User: I have a target and a starting minibinder of 73 residues, and I want to know what makes the binder better. The target is a DUF7136 domain-containing protein from Aspergillaceae, possibly one domain of a longer chain.
Target sequence: MGTSIHASSVLEVDLVFPRNKTYALTEWLPVVFAFQNPECAKHLNPDISYNIWNLDDKDNSLTRSHDLRQANWSSHDPYFAHEFFSTFSAEGPWKLDWTLSWQSCDEYTFENNPLTADMIRNTSTWSTWFTIQDSAPKVDLVADTANKTCPGQYGVAINVTDKTMQVPMRVNWSGGEYTNDTCAVVASATPRPIPGPCRVDIDSTIVATRSAAS
Starting binder sequence: MTLERVQKMVIENPIFKEYLLFVIQNVEEGNDDTLKVVLEMVKKKPKLYKFVKDFYMEYKDELDNEVLKEFFE

Predicted structure:
């Protein structure tokens, strides 16, 4: 069938967990991002980085990034980038600051001025808070994300066109090795789609998988 | 009152600013359960409590929230 991403040309990236709720102390706290329509990410070289820290003890923090350069964007929809952490042993309010970065073709410059061309580098930064209180319900990743409604919309929606281009040889960019120097053109003048993190269901297979942060 | 407006404010204590942002996010989202938990955490810190209360009293016409009203009034 068609090679374009017409009706599903929007890549959406959401922080699915933690949500702004109160959770019990837990041995392992998940952090889960979901890519909806992940085929759209194929030529955007996306990167997620985040920092989680305790408002009552700012040195009680961790920083993480997800190396997505070898992600198989066709393996699942949504595609999950997740990790479990054992470092959340203190009660109180916590903040998660996250940034999605991606690179796209500079269509005009690639076509007209390739000797001066560079990638368009984009970022979007979001924050969420959560609290840990030992008397609260224990984390249940499946149940806590099964609700089809939630307050607020905190995510990134990117309108990816079906046009791809070869990155000029002079451009040194971090995606080249992993994308065969192919980038996507992103629509710049659109009504932004509204992110919908509550449309994503996490199944029990993610719960069975654990990874140590340290 | 919005998160964006508070983010632009000059607040000397960065931790107090973060607590205030957390309070405002819960007001914007209508997340009264979490707001109550956060306010109890605020109450345990006398200087922070005074800061948040003073902010509420200054901007209460723009902070139409029953949990805040009950907590500070």
């Amino acid at each position: 069938m068609g090679t374009s991403i017409h009706a599903s040309s929007v890549l959406e990236v959401d922080l699915v967990f933690p949500r702004n709720k109160t959770y019990a102390l837990t041995e392992w706290l998940p952090v889960v991002f979901a890519f909806q329509n992940p085929e759209c990410a194929k030529h955007l070289n996306p990167d997620i980085s985040y920092n989680i820290w305790n408002l009552d003890d700012k040195d009680n923090s961790l920083t993480r990034s997800h190396d997505l350069r070898q992600a198989n964007w066709s393996s699942h929809d949504p595609y999950f980038a997740h990790e479990f952490f054992s470092t959340f042993s203190a009660e109180g309010p916590w903040k998660l600051d996250w940034t999605l970065s991606w690179q796209s073709c500079d269509e005009y410059t690639f076509e007209n001025n390739p000797l001066t061309a560079d990638m368009i580098r984009n970022t979007s930064t979001w924050s969420t808070w959560f609290t840990i209180q030992d008397s609260a319900p224990k984390v249940d990743l499946v149940a806590d994300t099964a609700n089809k409604t939630c307050p607020g919309q905190y995510g990134v929606a990117i309108n990816v066109t079906d046009k791809t281009m070869q990155v000029p040889m002079r451009v040194n960019w971090s995606g080249g090795e992993y994308t065969n120097d192919t980038c996507a053109v992103v629509a710049s003048a659109t009504p932004r789609p509204i992110p919908g993190p509550c449309r994503v269901d996490i199944d029990s297979t993610i719960v069975a998988t654990r990874s140590a942060a340290s | 009152m919005t998160l964006e407006r508070v983010q632009k404010m000059v607040i000397e204590n960065p931790i107090f600013k973060e607590y205030l942002l957390f309070v405002i996010q819960n007001v914007e989202e209508g997340n009264d359960d979490t707001l109550k938990v956060v306010l109890e955490m605020v109450k345990k810190k006398p200087k922070l409590y005074k800061f948040v209360k003073d902010f509420y009293m200054e901007y209460k016409d723009e902070l139409d929230n029953e949990v805040l009203k009950e907590f500070f009034e």
Where does the binder sit?

Model: On a face of the target built from strand residues W53, P93, K95, W129 and T131, edged by loop residues N20, K21, T22, L55, D56, G92, Q133, P151, G152 and Y154. The binder covers it mainly with helix 2 and helix 3. Structures and outcomes here are all computed, not measured: a structure prediction model expects these effects, and real binding may differ.

User: Start with V37T, in helix 3 of the binder. What is your verdict: a help, a hindrance, or neither for binding the target?

Model: Neither, by prediction, so the starting design remains the running best. V37 only grazes target T22, T131 and Q133, and T37 still grazes T22 and Q133. The two side chains are similar in size, which probably explains why so little changes.

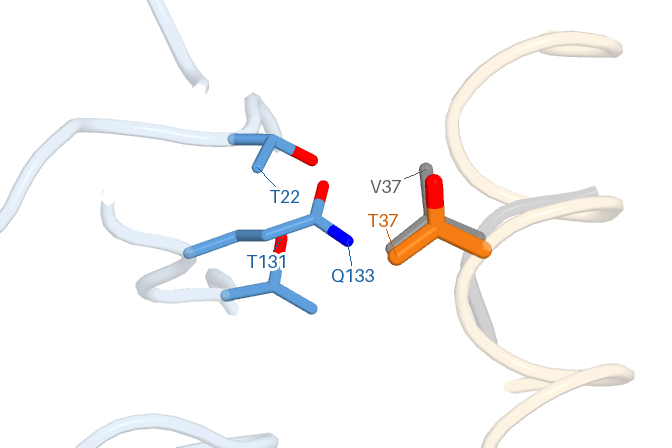
V37T, with the old side chain in gray, the new one in orange and target residues T22, T131 and Q133 in blue. These views use one predicted model apiece and draw its polar contacts as dashes; a bond that most other predictions lack is treated as absent in the text.

User: Take N31S and K45H together, both in binder loops. Is this pair a favourable change for binding the target?

Model: No, it is predicted to be strongly unfavourable, and neither edit is kept. In the running best, N31 hydrogen-bonds to the backbone of target N20, and K45 forms a salt bridge with target D56. In the mutant the model can't place the binder reliably, so no new contacts can be read. Histidine carries a full positive charge less readily than lysine, which may weaken the pairing with D56, but the two edits can't be separated.

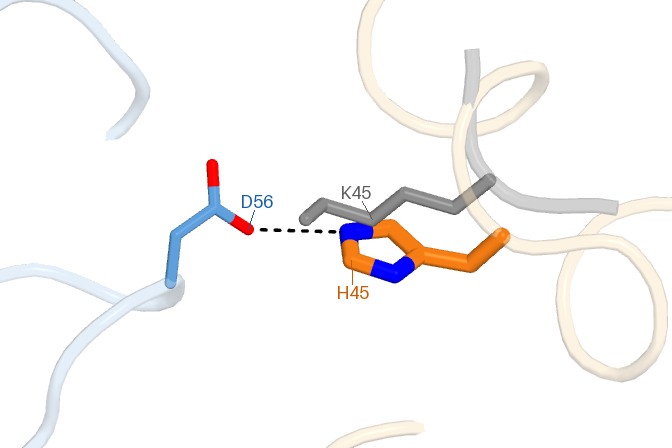
K45H beside target residue D56.

User: Would V37P with V38P, neighbours in helix 3, strengthen how the binder grips the target?

Model: No, the predicted grip is far weaker, and the running best stands. Both valines touch the target only lightly, V37 at T22, T131 and Q133 and V38 at T131. The mutant has no trustworthy placement on the target. Proline fits poorly inside a helix, so the likelier harm is to helix 3 itself rather than to those light contacts.

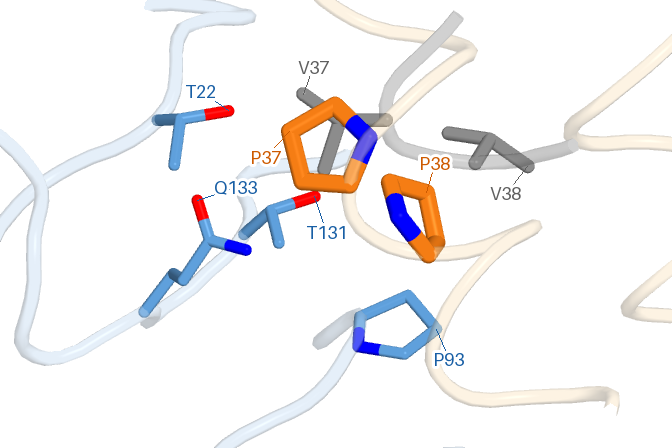
V37P and V38P near target residues T22, P93, T131 and Q133.

User: Evaluate the effect of L3M plus Y19I on the affinity of the binder for the target. L3 is in helix 1 and Y19 in helix 2.

Model: Predicted affinity decreases sharply, so both edits are dropped. L3 makes only slight contact with target W129. Y19 does more: it packs against target L55 and P93 and hydrogen-bonds to D56. The mutant's pose is too uncertain to show what replaces these. Isoleucine has no hydroxyl and can't make that hydrogen bond, a plausible cause, though L3M came along with it.

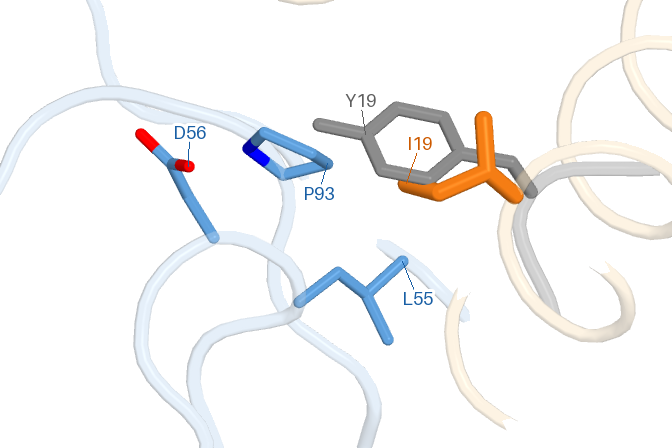
Y19I near target residues L55, D56 and P93.

User: Does Q25E with N31G make this a weaker binder of the target? Q25 is in helix 2, N31 in the loop after it.

Model: Yes, weaker by prediction, and the running best is unchanged. Q25 packs on target W129 and hydrogen-bonds to Y154; E25 keeps W129 but loses the hydrogen bond. N31 holds the backbone of target N20, while G31 has no lasting contact. Glycine has no side chain to make that bond, so its loss may contribute, but the pair doesn't show which edit costs more.

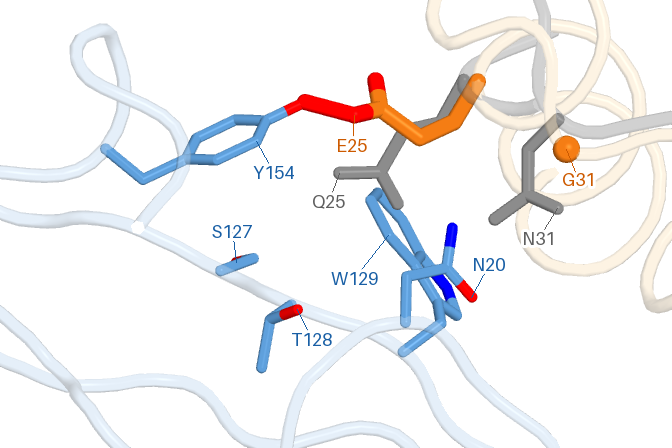
Q25E and N31G near target residues N20, S127, T128, W129 and Y154.

User: Now Y19F alone. A help, a hindrance, or neither?

Model: A hindrance, and a large one in the predictions; Y19 stays in the running best. F19 still packs on target L55 and P93, just as Y19 does. What disappears is the hydrogen bond to D56, because phenylalanine lacks the hydroxyl. With the ring contacts kept, that lost bond is the likeliest reason.

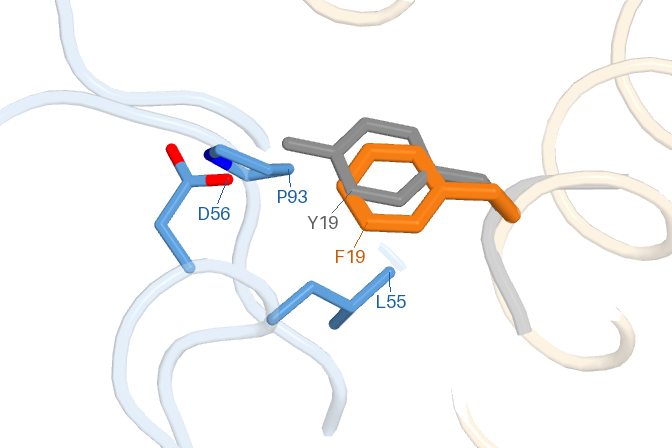
Y19F near target residues L55, D56 and P93.

User: Is E18K with E29Q a favourable change for binding the target? Both positions are in helix 2.

Model: No, it is predicted to be very unfavourable, and neither edit is carried forward. E18 packs on target W53, L55 and K95 and forms a salt bridge with K95. E29 hydrogen-bonds to target N20 and packs on P151. No dependable pose remains in the mutant. Lysine at 18 would set positive against positive at K95, a likely problem, but E29Q changes at the same time.

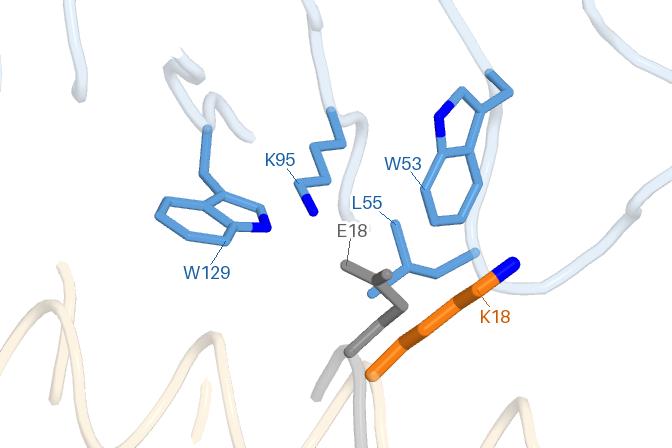
E18K near target residues W53, L55, K95 and W129.

User: Would Y19N strengthen how the binder grips the target?

Model: No, it is predicted to weaken the grip, and the running best holds. N19 only brushes target L55 and P93, and the hydrogen bond to D56 is gone. F22 picks up a contact with target F130, evidently without making up the difference. Asparagine is smaller and not aromatic, so it probably covers L55 and P93 less well. The contacts don't explain why the predicted loss is milder than with Y19F.

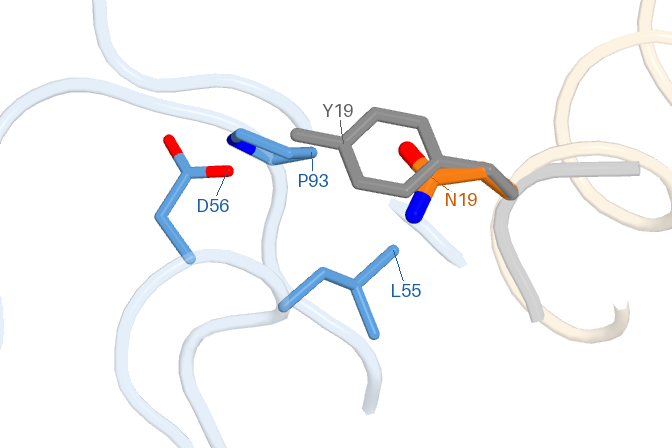
Y19N near target residues L55, D56 and P93.

User: Evaluate V10E plus N13D, both in a binder loop, for their effect on affinity.

Model: Predicted affinity increases, so both edits join the running best. Neither position has a lasting contact with the target before or after, so the contacts don't explain the gain. The pair adds two negative charges away from the interface, and nothing here shows whether one edit or both matter.

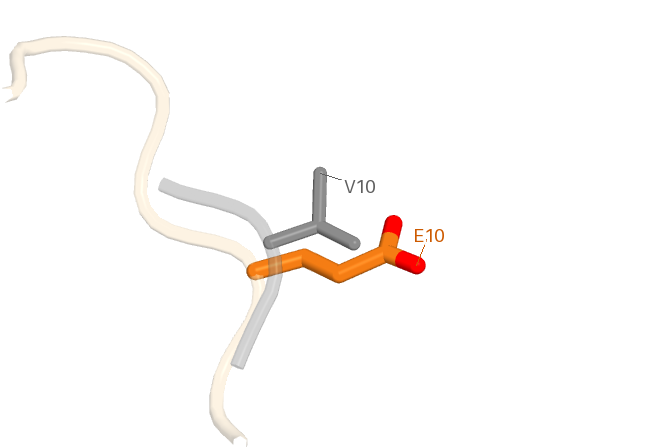
V10E, with no target residue close enough to be drawn.

User: On that new running best, does T34S in helix 3 make the binder a weaker binder of the target?

Model: No, a stronger one by prediction, and S34 is carried forward. T34 only skims target N20, K21 and T22. S34 hydrogen-bonds to both the backbone and the side chain of N20. Elsewhere, E29 gains packing on target Y154 and F22 loses its contact with T131. Serine keeps the hydroxyl but is smaller, which may let it settle closer to N20.

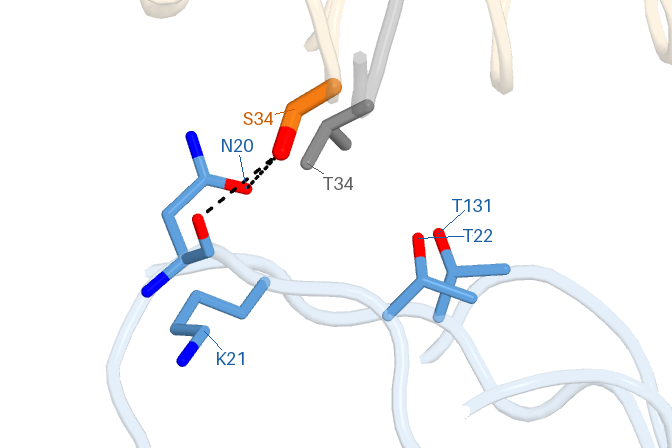
T34S near target residues N20, K21, T22 and T131.

User: What is your verdict on Y19T with S34F: a help, a hindrance, or neither?

Model: A serious hindrance, according to the predictions, so Y19 and S34 both stay. In the running best, Y19 packs on target L55 and P93 and bonds to D56, while S34 makes its two hydrogen bonds to N20. The model gives the mutant no reliable placement. Threonine removes the aromatic ring and phenylalanine removes the serine hydroxyl; either loss could hurt, and they can't be told apart.

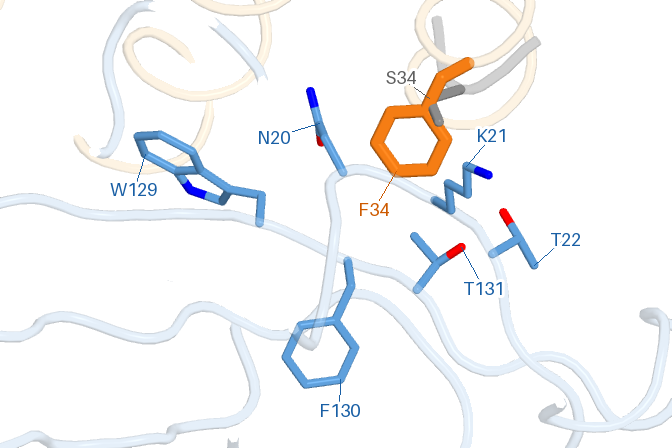
S34F near target residues N20, K21, T22, W129, F130 and T131.

User: Is Q25T a favourable change for binding the target?

Model: Yes, favourable by prediction, and T25 enters the running best. In the current design Q25 packs on target W129 but no longer shows its hydrogen bond to Y154. T25 keeps the W129 contact, and E29 also gains packing on target G152. The shorter side chain seems sufficient against W129, though contacts this similar only partly account for the gain.

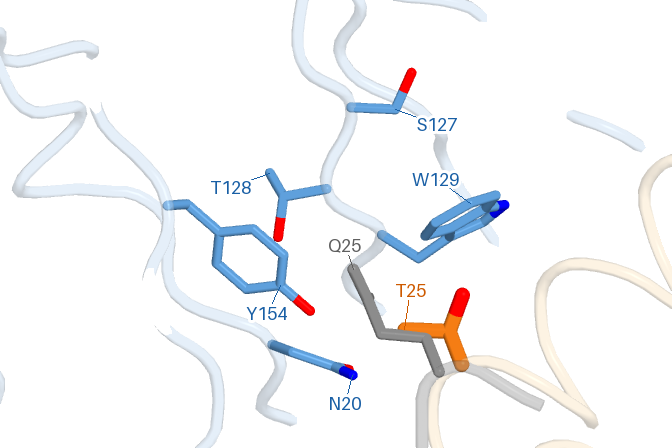
Q25T near target residues N20, S127, T128, W129 and Y154.

User: Would N26T, in helix 2, strengthen how the binder grips the target?

Model: No, predicted binding stays roughly where it was, and N26 is kept. Both N26 and T26 hydrogen-bond to target N20, as both are polar. Around them, F22 gains contacts with target F130 and T131, while S34 loses its bond to the N20 side chain. These shifts may offset one another.

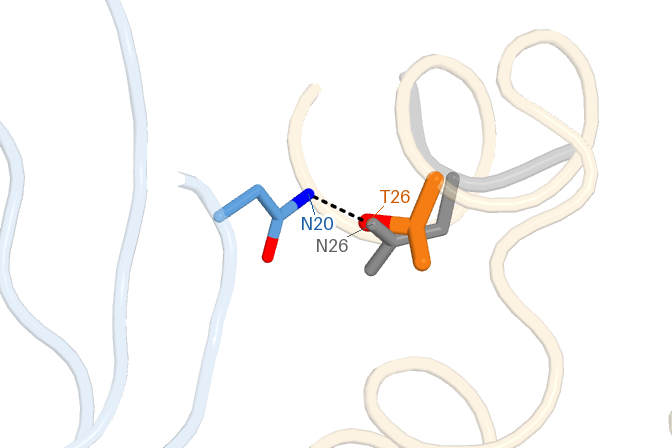
N26T beside target residue N20.

User: Evaluate V37T again, this time on the current running best.

Model: No discernible effect on predicted affinity, so V37 remains. Here V37 packs on target T131, and T37 does the same. The similar size of the two side chains again offers a simple explanation.

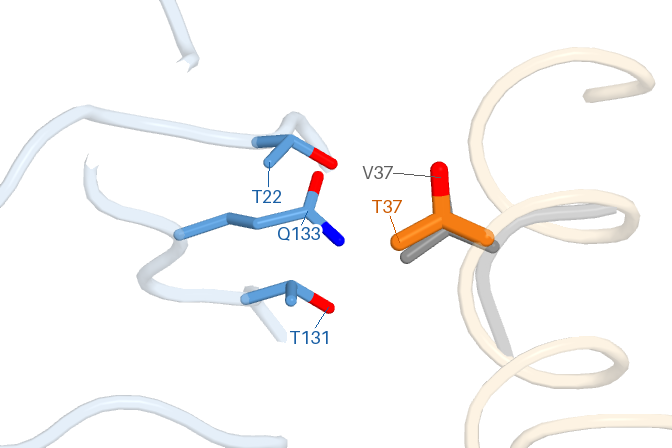
V37T on the later design, near target residues T22, T131 and Q133.

User: Does L21M, in helix 2, make this a weaker binder of the target?

Model: No, predicted binding is unchanged, and L21 stays. Leucine and methionine both pack on target W129. Both are hydrophobic and of similar bulk, so either probably serves against that ring.

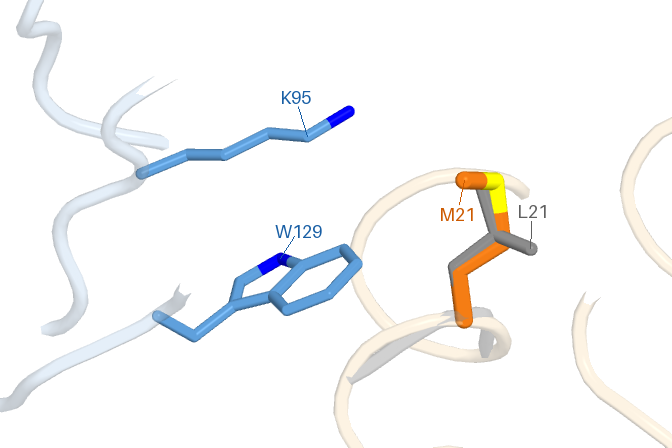
L21M near target residues K95 and W129.

User: And E29Q by itself: a help, a hindrance, or neither?

Model: Neither, in the predictions, and E29 is retained. E29 packs on target P151, G152 and Y154 and hydrogen-bonds to Y154. Q29 keeps P151 and G152, gives up Y154, and hydrogen-bonds to N20 instead. Glutamine is about as long and still polar, so one hydrogen bond may stand in for the other.

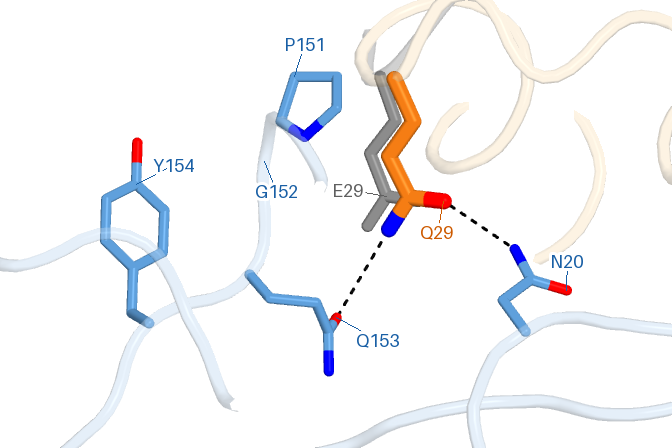
E29Q near target residues N20, P151, G152, Q153 and Y154.

User: Is I15Q, in helix 2, a favourable change for binding the target?

Model: Neutral by prediction, neither favourable nor harmful, so I15 stays. I15 packs on target W53. Q15 leaves that ring and hydrogen-bonds to D56 and to the backbone of L55. Y19 gains packing on D56, but E18 loses packing on K95 and L21 loses W129. Polar contacts seem to replace hydrophobic ones at no net predicted gain.

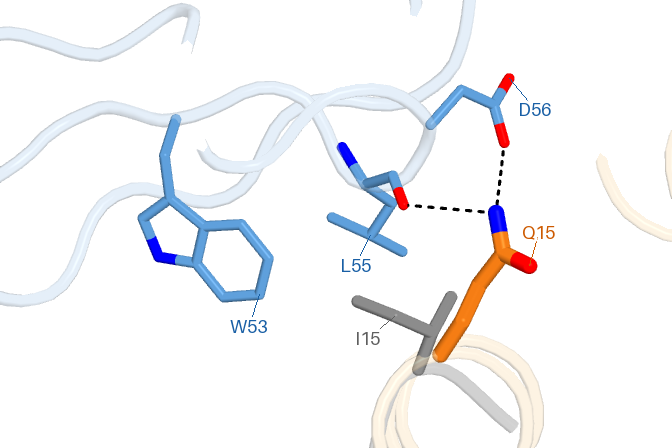
I15Q near target residues W53, L55 and D56.

User: Would F22L, in helix 2, strengthen how the binder grips the target?

Model: No, predicted binding stays about level, and F22 is kept. L22 still packs on target P93 and W129, as F22 does. Nearby, S34 swaps its hydrogen bonds to N20 for one to T22, V37 gains T22 and Q133, and E29 loses G152. Leucine is also hydrophobic, which probably preserves the main contact.

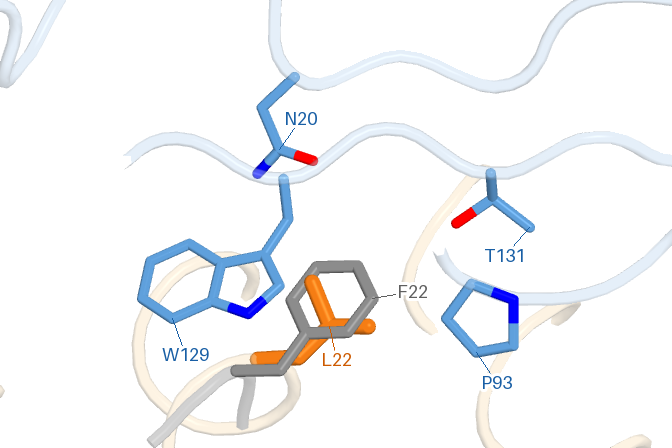
F22L near target residues N20, P93, W129 and T131.

User: Which design is best overall, then?

Model: The one carrying V10E, N13D, T34S and Q25T. It is predicted to be far better than the start, with a confidently modelled interface.
Final binder sequence: MTLERVQKMEIEDPIFKEYLLFVITNVEEGNDDSLKVVLEMVKKKPKLYKFVKDFYMEYKDELDNEVLKEFFE

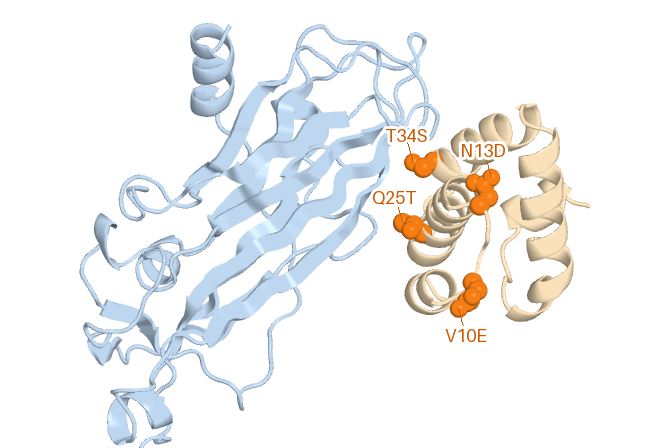
The whole final complex, with the target in pale blue, the binder in pale orange and the side chains that differ from the start as orange spheres.

User: What does this target want from a binder?

Model: The predictions favor a tyrosine at 19 above all. Its ring packs on target L55 and P93 while its hydroxyl reaches D56. F and N each fall short alone, and I and T fall short in company, so neither half of the side chain seems enough.

Position 18 favors an acid facing K95. Lysine there was tried only with E29Q, but E29Q alone is tolerated in a later design, which points to the charge reversal without proving it. N31, bonded to the N20 backbone, and K45, paired with D56, look worth keeping, though neither was tested alone.

At 34 a small hydroxyl side chain suits N20, with serine favored over threonine; bulky phenylalanine remains unresolved, having come with Y19T. At 25, threonine is favored over glutamine against W129.

Other positions are more forgiving. L or M at 21 and F or L at 22 serve the hydrophobic surface, V or T fits at 37, and I or Q at 15. N or T works at 26, and E or Q at 29. Avoid paired prolines at 37 and 38 in helix 3. Away from the interface, the acidic pair at 10 and 13 is favored, for reasons the contacts don't reveal.